A lone arginine, the only positive charge in a stretch of largely hydrophobic, small polar and acidic residues, marked the site near the N-terminus of the target, a bacterial polymer-forming cytoskeletal protein. The binder was a 63-residue miniprotein of strands and helices.

Target sequence: MSSNNNSKNVLNSDVELSGTLRFAGELTFDGKLDGDIHSDGMLNLGDNAVVKGNINVHSITVRGRINGNITAKEKIDIKAKTELFGDIRAPRLVMEEGVTFVGQTEVNPSKVSPTPPPQPRPGESPKPVGSGKPGGF

Starting binder: EEFISLRTRLNFDGGTTIELEPEMPVSEMRRFLRRFERSASSEAMRRFYREMQREFRRRLRRR

Co-folded model of the target and the binder:
């Protein structure tokens, strides 16, 4: 009963932030951000969220409009009506119907489970020695 | 106009930690802080506002 209001921090749609946002734990963001988000926790973007820049989190539920790259250590969950422009990278990707997504997707489970399966990624790279560029992660 | 960056970090109940580092021209920072105060309905967000405003004032003492 300690916090009877706003136990989750929510920045409403009138908020416009330019810069860096870092958090641990769980955050719901429903405003505008131009910059970077870094966390080892869970990010929940609301219906009115507008994000431009790079997002690096543990897991994320995506709504709203995103221009930029998303990297998640565990999962990216993209809800219906989301508009996402840019690249996304995670061991798991869940995408509902009705998403507008333009960009590249890389689903690589080796980051969460350090056992890379022998399945090469389309695009490039996993085990070739000398032909790709990702030879070092 | 001078560009400023403020960094504040707060811990919340339930283990959530949020760090904001807004970066913008000084005039925009004043407007941002006022909007942030109006949006902050919790004590935690008011603490963010207070700390950011304190640092903003400190950096501007010497123009």
């Amino acid at each position: 009963m300690s916090s009877n209001n706003n136990s989750k921090n929510v920045l409403n749609s009138d908020v416009e932030l330019s810069g860096t946002l870092r958090f641990a734990g769980e955050l719901t963001f429903d405003g505008k951000l131009d910059g970077d988000i870094h966390s080892d926790g869970m990010l929940n973007l609301g219906d009115n969220a507008v994000v431009k820049g790079n997002i690096n989190v543990h897991s994320i539920t995506v709504r709203g409009r995103i221009n930029g790259n998303i990297t998640a250590k565990e999962k990216i969950d993209i809800k219906a009506k989301t508009e996402l422009f840019g690249d996304i990278r995670a061991p798991r990707l869940v995408m509902e119907e009705g998403v507008t997504f333009v960009g590249q997707t890389e689903v690589n489970p080796s980051k969460v489970s350090p056992t890379p399966p022998p399945q090469p990624r389309p695009g490039e790279s996993p085990k070739p020695v000398g032909s790709g560029k990702p030879g070092g992660f | 106009e001078e560009f400023i960056s403020l960094r504040t970090r707060l811990n919340f109940d339930g283990g959530t930690t949020i760090e904001l580092e807004p970066e913008m021209p000084v005039s925009e920072m004043r407007r941002f802080l006022r909007r942030f105060e109006r949006s902050a309905s919790s004590e935690a967000m008011r603490r963010f506002y207070r700390e950011m405003q304190r640092e903003f004032r400190r950096r501007l003492r010497r123009r």

All structures and binding effects described here were predicted by computation, and none was an experimental observation. Each step was compared with the parent sequence, the best design up to that point, and its mutations were carried forward only if it scored above that parent.

## Step 1: position 48

F to L at position 48 scored below the parent sequence. The mutation replaced an aromatic ring in the binder's second helix with a smaller aliphatic group, but neither design was placed reliably on the target, so no contact explained the drop.

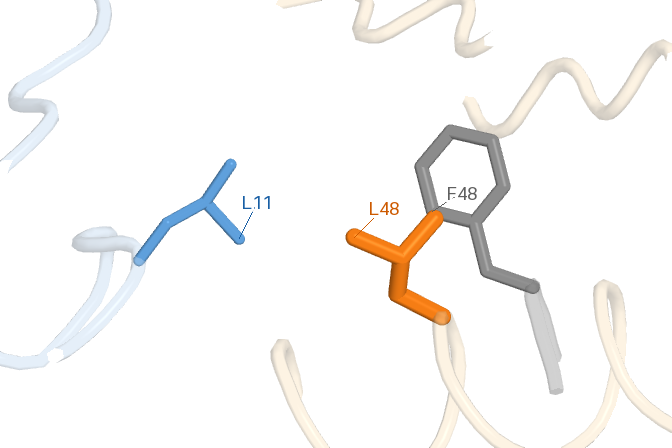
F to L at position 48, with the old side chain in gray, the new one in orange and target L11 in blue. Dashes in these pictures mark polar contacts in a single prediction; the text follows the consensus of the predictions, so the two can differ.

## Step 2: position 32

F to K at position 32 also scored below the parent. A charge in place of a ring may have disturbed hydrophobic packing around the first helix, although the docking was uncertain both before and after.

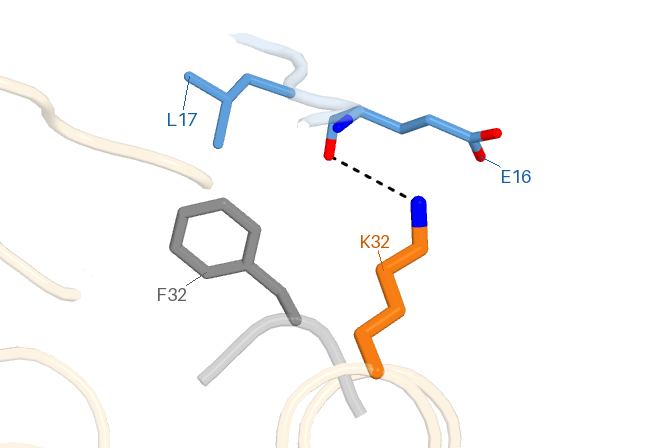
F to K at position 32, with target E16 and L17.

## Step 3: positions 18, 19 and 20

Together, I to V at position 18, E to D at position 19 and L to R at position 20 scored below the parent. Two side chains on the binder's third strand became shorter and another became charged. With no dependable complex and three simultaneous mutations, the cause stayed open.

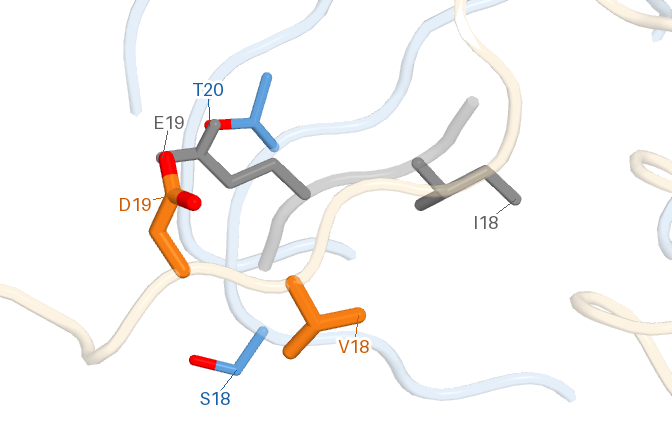
I to V at position 18 and E to D at position 19, with target S18 and T20 and the old binder superposed on the new pose.

## Step 4: position 21

E to M at position 21 scored about level with the parent, which was retained. Removing this third-strand charge left the binding mode unresolved.

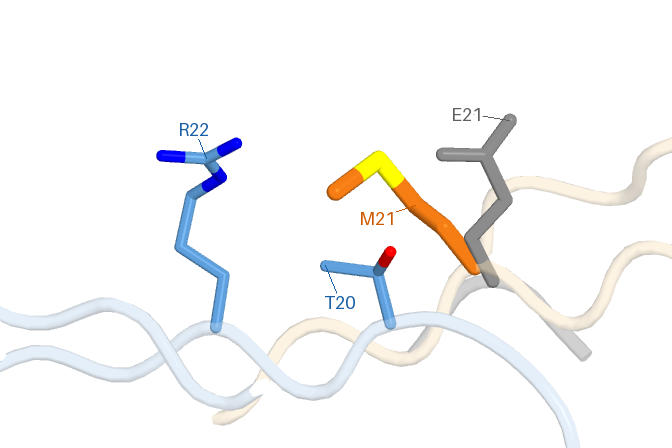
E to M at position 21, with target T20 and R22.

## Step 5: position 21

With E to A at position 21, the result was again essentially unchanged, and glutamate stayed. While the binder lacked a defined placement, neither length nor charge seemed to matter much here.

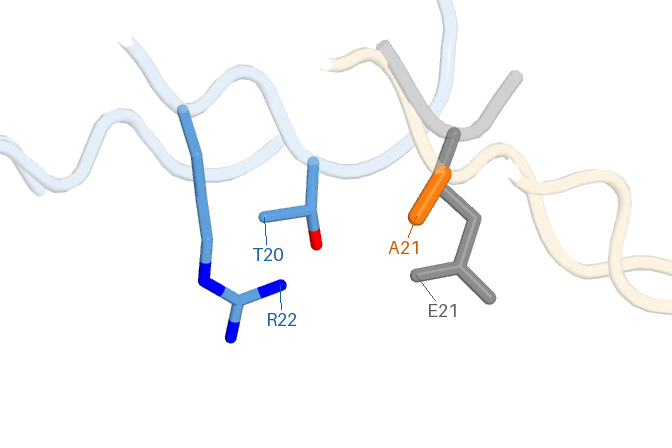
E to A at position 21, with target T20 and R22.

## Step 6: position 44

A to I at position 44 scored above the parent and was carried forward. A credible complex now emerged, in which the isoleucine on the second helix grazed target V10 and L11. The larger hydrophobic group may have helped seat the helix against this nonpolar loop patch, light though the contact was.

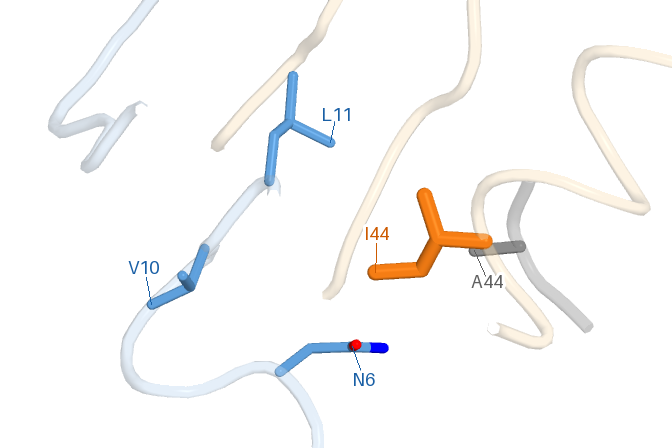
A to I at position 44, with target N6, V10 and L11 and the old binder superposed on the new pose.

## Step 7: positions 12, 32 and 35

The combination of F to N at position 12, F to W at position 32 and R to Q at position 35 scored far below the parent. Binder F12 had brushed target N9, F32 had rested on target L17, and R35 had no consistent partner. The variant lost its defined placement, perhaps through crowding by tryptophan, but no single mutation could be blamed.

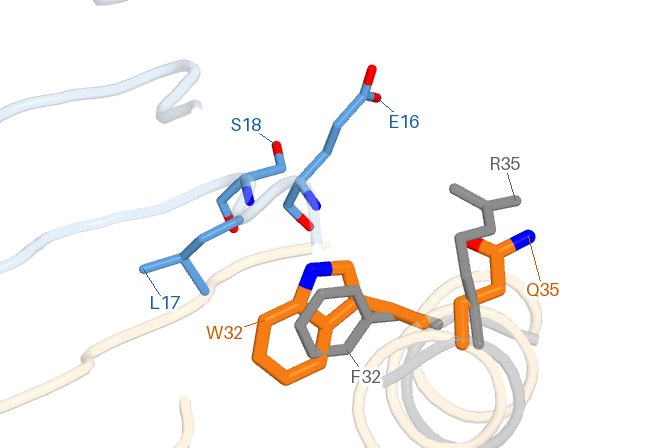
F to W at position 32 and R to Q at position 35, overlaid on the earlier pose with target E16, L17 and S18.

## Step 8: position 21

E to Y at position 21 scored below the parent. The glutamate had made a backbone hydrogen bond with target T20 and a salt bridge with target R22, whereas the tyrosine variant no longer docked convincingly. Introducing a bulky ring while removing that charge pair may have unsettled the strand.

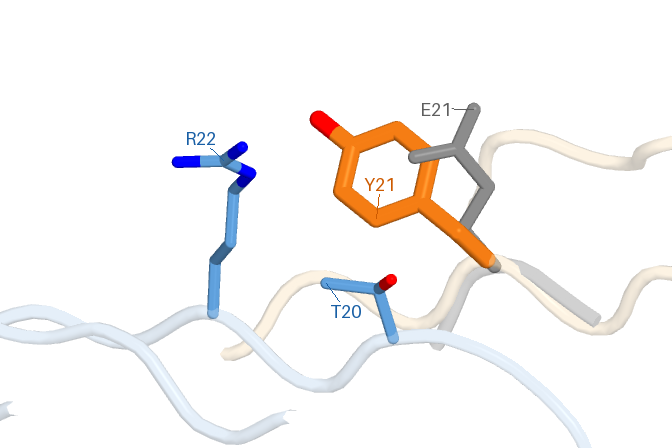
E to Y at position 21, with target T20 and R22.

## Step 9: position 40

A to F at position 40 came in below the parent. This loop alanine had made no lasting contact, and phenylalanine only skimmed target D14. A carboxylate probably offered little compensation for exposing so large a hydrophobic group.

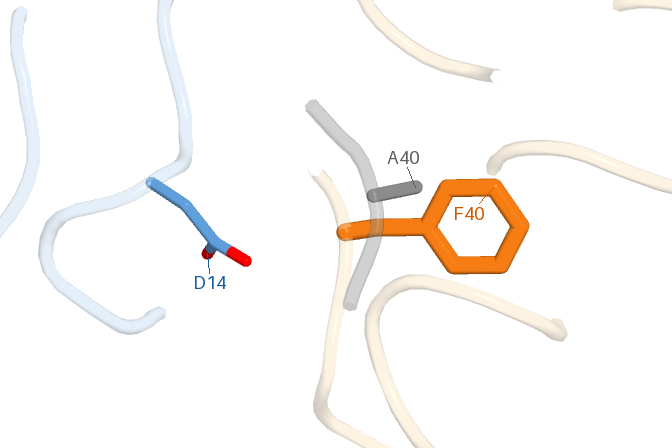
A to F at position 40, with target D14.

## Step 10: position 32

F to L at position 32 scored far below the parent. The ring had lain against target L17, and without it the docking became unreliable. Hydrophobicity alone was apparently insufficient: taken with the lysine result, this suggested a need for phenylalanine's size and flat shape.

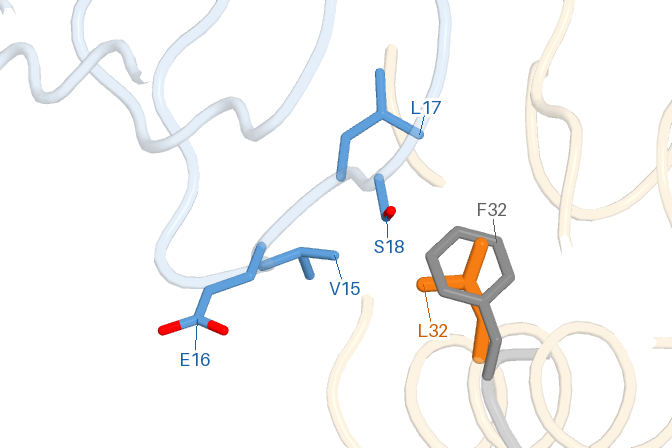
F to L at position 32, overlaid on the earlier pose with target V15 through S18.

## Step 11: positions 1, 12 and 16

E to G at position 1, F to M at position 12 and T to D at position 16 jointly scored above the parent, and all were kept. Position 1 had no persistent target contact either way. Methionine settled against target N9, which phenylalanine had only brushed. Aspartate preserved threonine's hydrogen bond to N9, while its packing shifted from that residue to target A24 and G25. Either interface change could have helped, but their contributions were not separated.

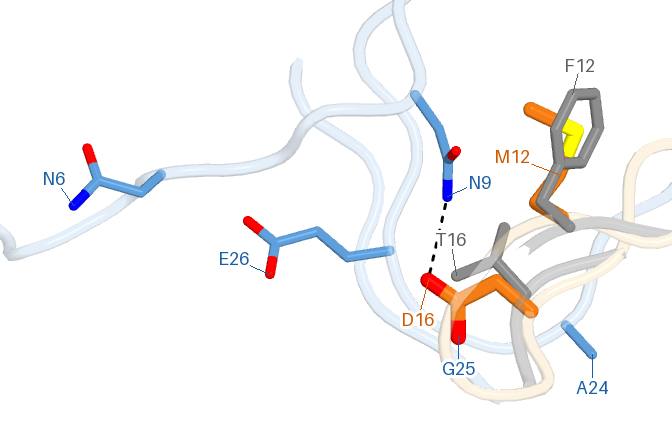
T to D at position 16 and F to M at position 12, with target N9, A24 and G25 among the residues drawn.

## Step 12: positions 12, 20 and 22

A variant with M to P at position 12, L to G at position 20 and P to A at position 22 scored far below the parent. Binder M12 had packed against target N9, L20 against target L17 and L21, and P22 against target L17. No trustworthy complex remained. Besides removing nonpolar surface, the set put proline and glycine into strands, where both tend to be destabilizing.

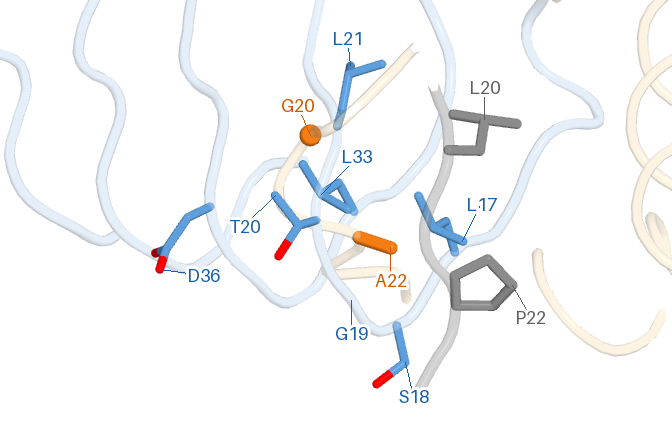
L to G at position 20 and P to A at position 22, overlaid on the earlier pose with target residues including L17 and L21.

## Step 13: position 16

D to E at position 16 dropped the design far below the parent. Glutamate kept the hydrogen bond to target N9 and the packing on A24 and G25, and binder F36 even gained contact with target V15. The contacts therefore did not explain the loss, though the extra methylene may have fitted with some strain.

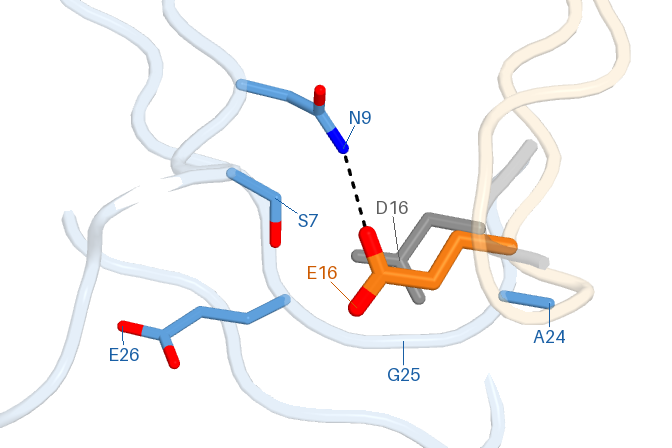
D to E at position 16, with target S7, N9 and A24 through E26.

## Step 14: position 17

T to S at position 17 scored below the parent. Both residues bonded to the backbone of target A24 through main chain and hydroxyl. Elsewhere, binder M12 lost its packing on target N9, and binder S39 its hydrogen bond to the backbone of target D14. Threonine's branching favors strand geometry, so losing it may have loosened the wider arrangement.

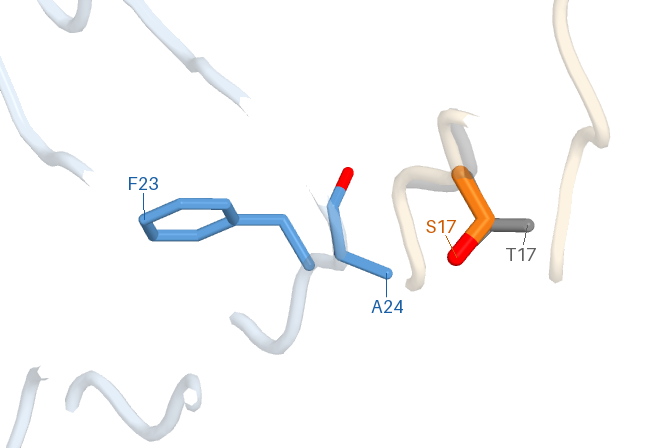
T to S at position 17, with target F23 and A24.

## Step 15: position 21

E to T at position 21 scored above the parent sequence and became part of it. In this background glutamate no longer showed its salt bridge, and both residues simply paired backbone to backbone with target T20. With that contact unchanged, threonine's preference for strands was a plausible reason for the gain.

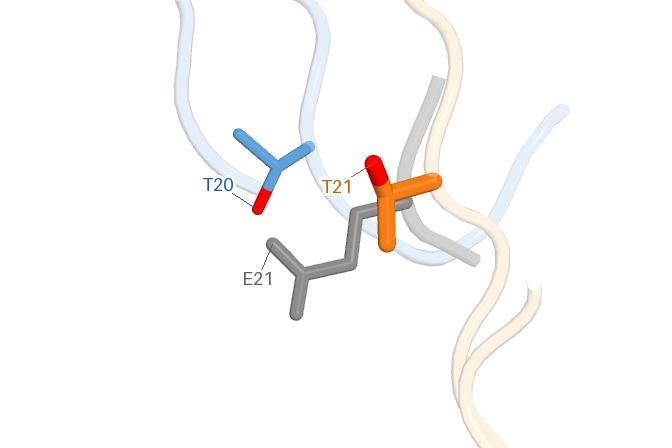
E to T at position 21, with target T20.

## Step 16: position 36

F to V at position 36 lifted the design above the parent and was adopted. The first-helix phenylalanine had made only glancing contact with target E16, and valine made none that persisted, but binder S42 gained a hydrogen bond to target D14. Removing bulk perhaps let the neighboring loop settle closer.

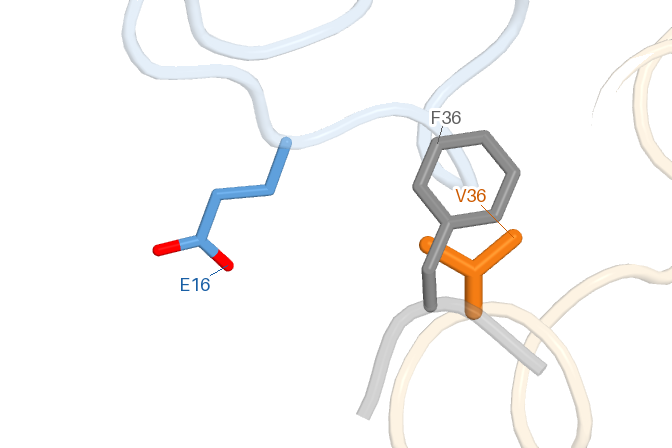
F to V at position 36, with target E16.

## Step 17: position 12

M to Q at position 12 scored far below the parent. Glutamine exchanged methionine's packing against target N9 for a hydrogen bond, while binder S42 lost its backbone and side-chain bonds to target D14. The new polar contact apparently could not repay those losses.

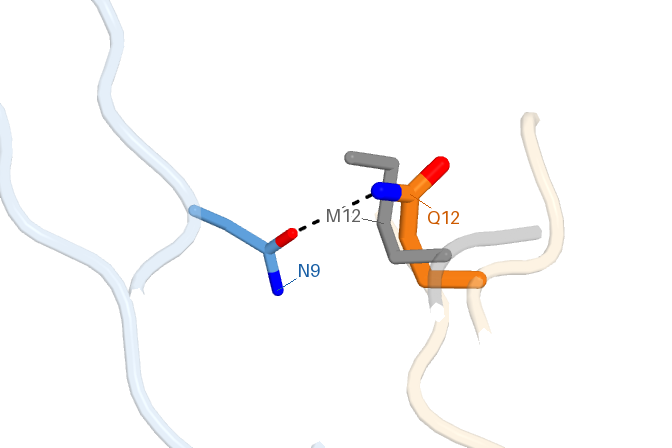
M to Q at position 12, with target N9.

## Step 18: position 21

T to E at position 21, a reversion, scored far below the parent. The backbone bond with target T20 survived, but binder S42 lost a hydrogen bond to target D14. This agreed with step 15 and suggested that threonine helped hold the binder in position beyond its own contact.

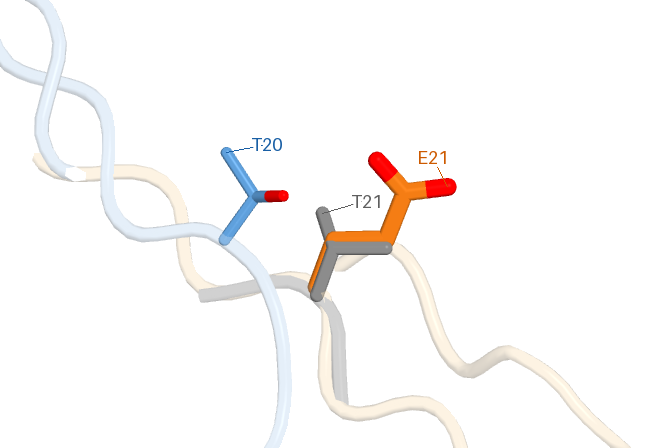
T to E at position 21, with target T20.

## The resulting design

The best design came from step 16 and scored far above the start, with a confidently predicted interface. It carried the new residues G1, M12, D16, T21, V36 and I44.

Final binder: GEFISLRTRLNMDGGDTIELTPEMPVSEMRRFLRRVERSASSEIMRRFYREMQREFRRRLRRR

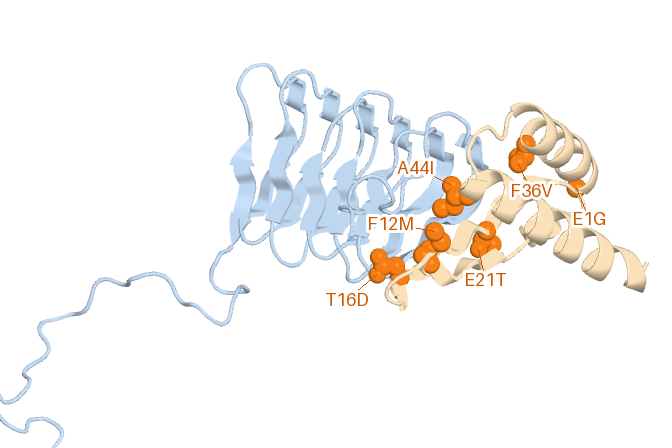
The whole final complex, with the target in pale blue, the binder in pale orange and side chains that differ from the start as orange spheres.

## What the predictions favored

The predictions favored a binder strand paired along the target's strand, with binder T17, E19, T21 and E23 making backbone bonds to target A24, R22, T20 and S18, respectively. Threonine was preferred at 17 and 21, and a salt bridge from position 21 to the lone arginine was dispensable. Hydrophobic packing accompanied this pairing: binder L20, P22 and F32 gathered around target L17, L20 also met target L21, and I18 reached target N9 and L27.

At the target's loop, the favored partners for N9 were a flexible, nonpolar methionine at 12 and a short, hydrogen-bonding aspartate at 16. Small polar binder residues S41 and S42 held target D14, while hydrophobic I44 covered target L11 and M45 lay against target D14 and V15. At 36, valine was preferred to phenylalanine.

The predictions argued against replacing binder F32, lengthening D16, or placing glutamine at 12, serine at 17, tyrosine or glutamate at 21, or phenylalanine at 40. Replacing L20 also looked unfavorable, although it was only ever changed alongside other residues.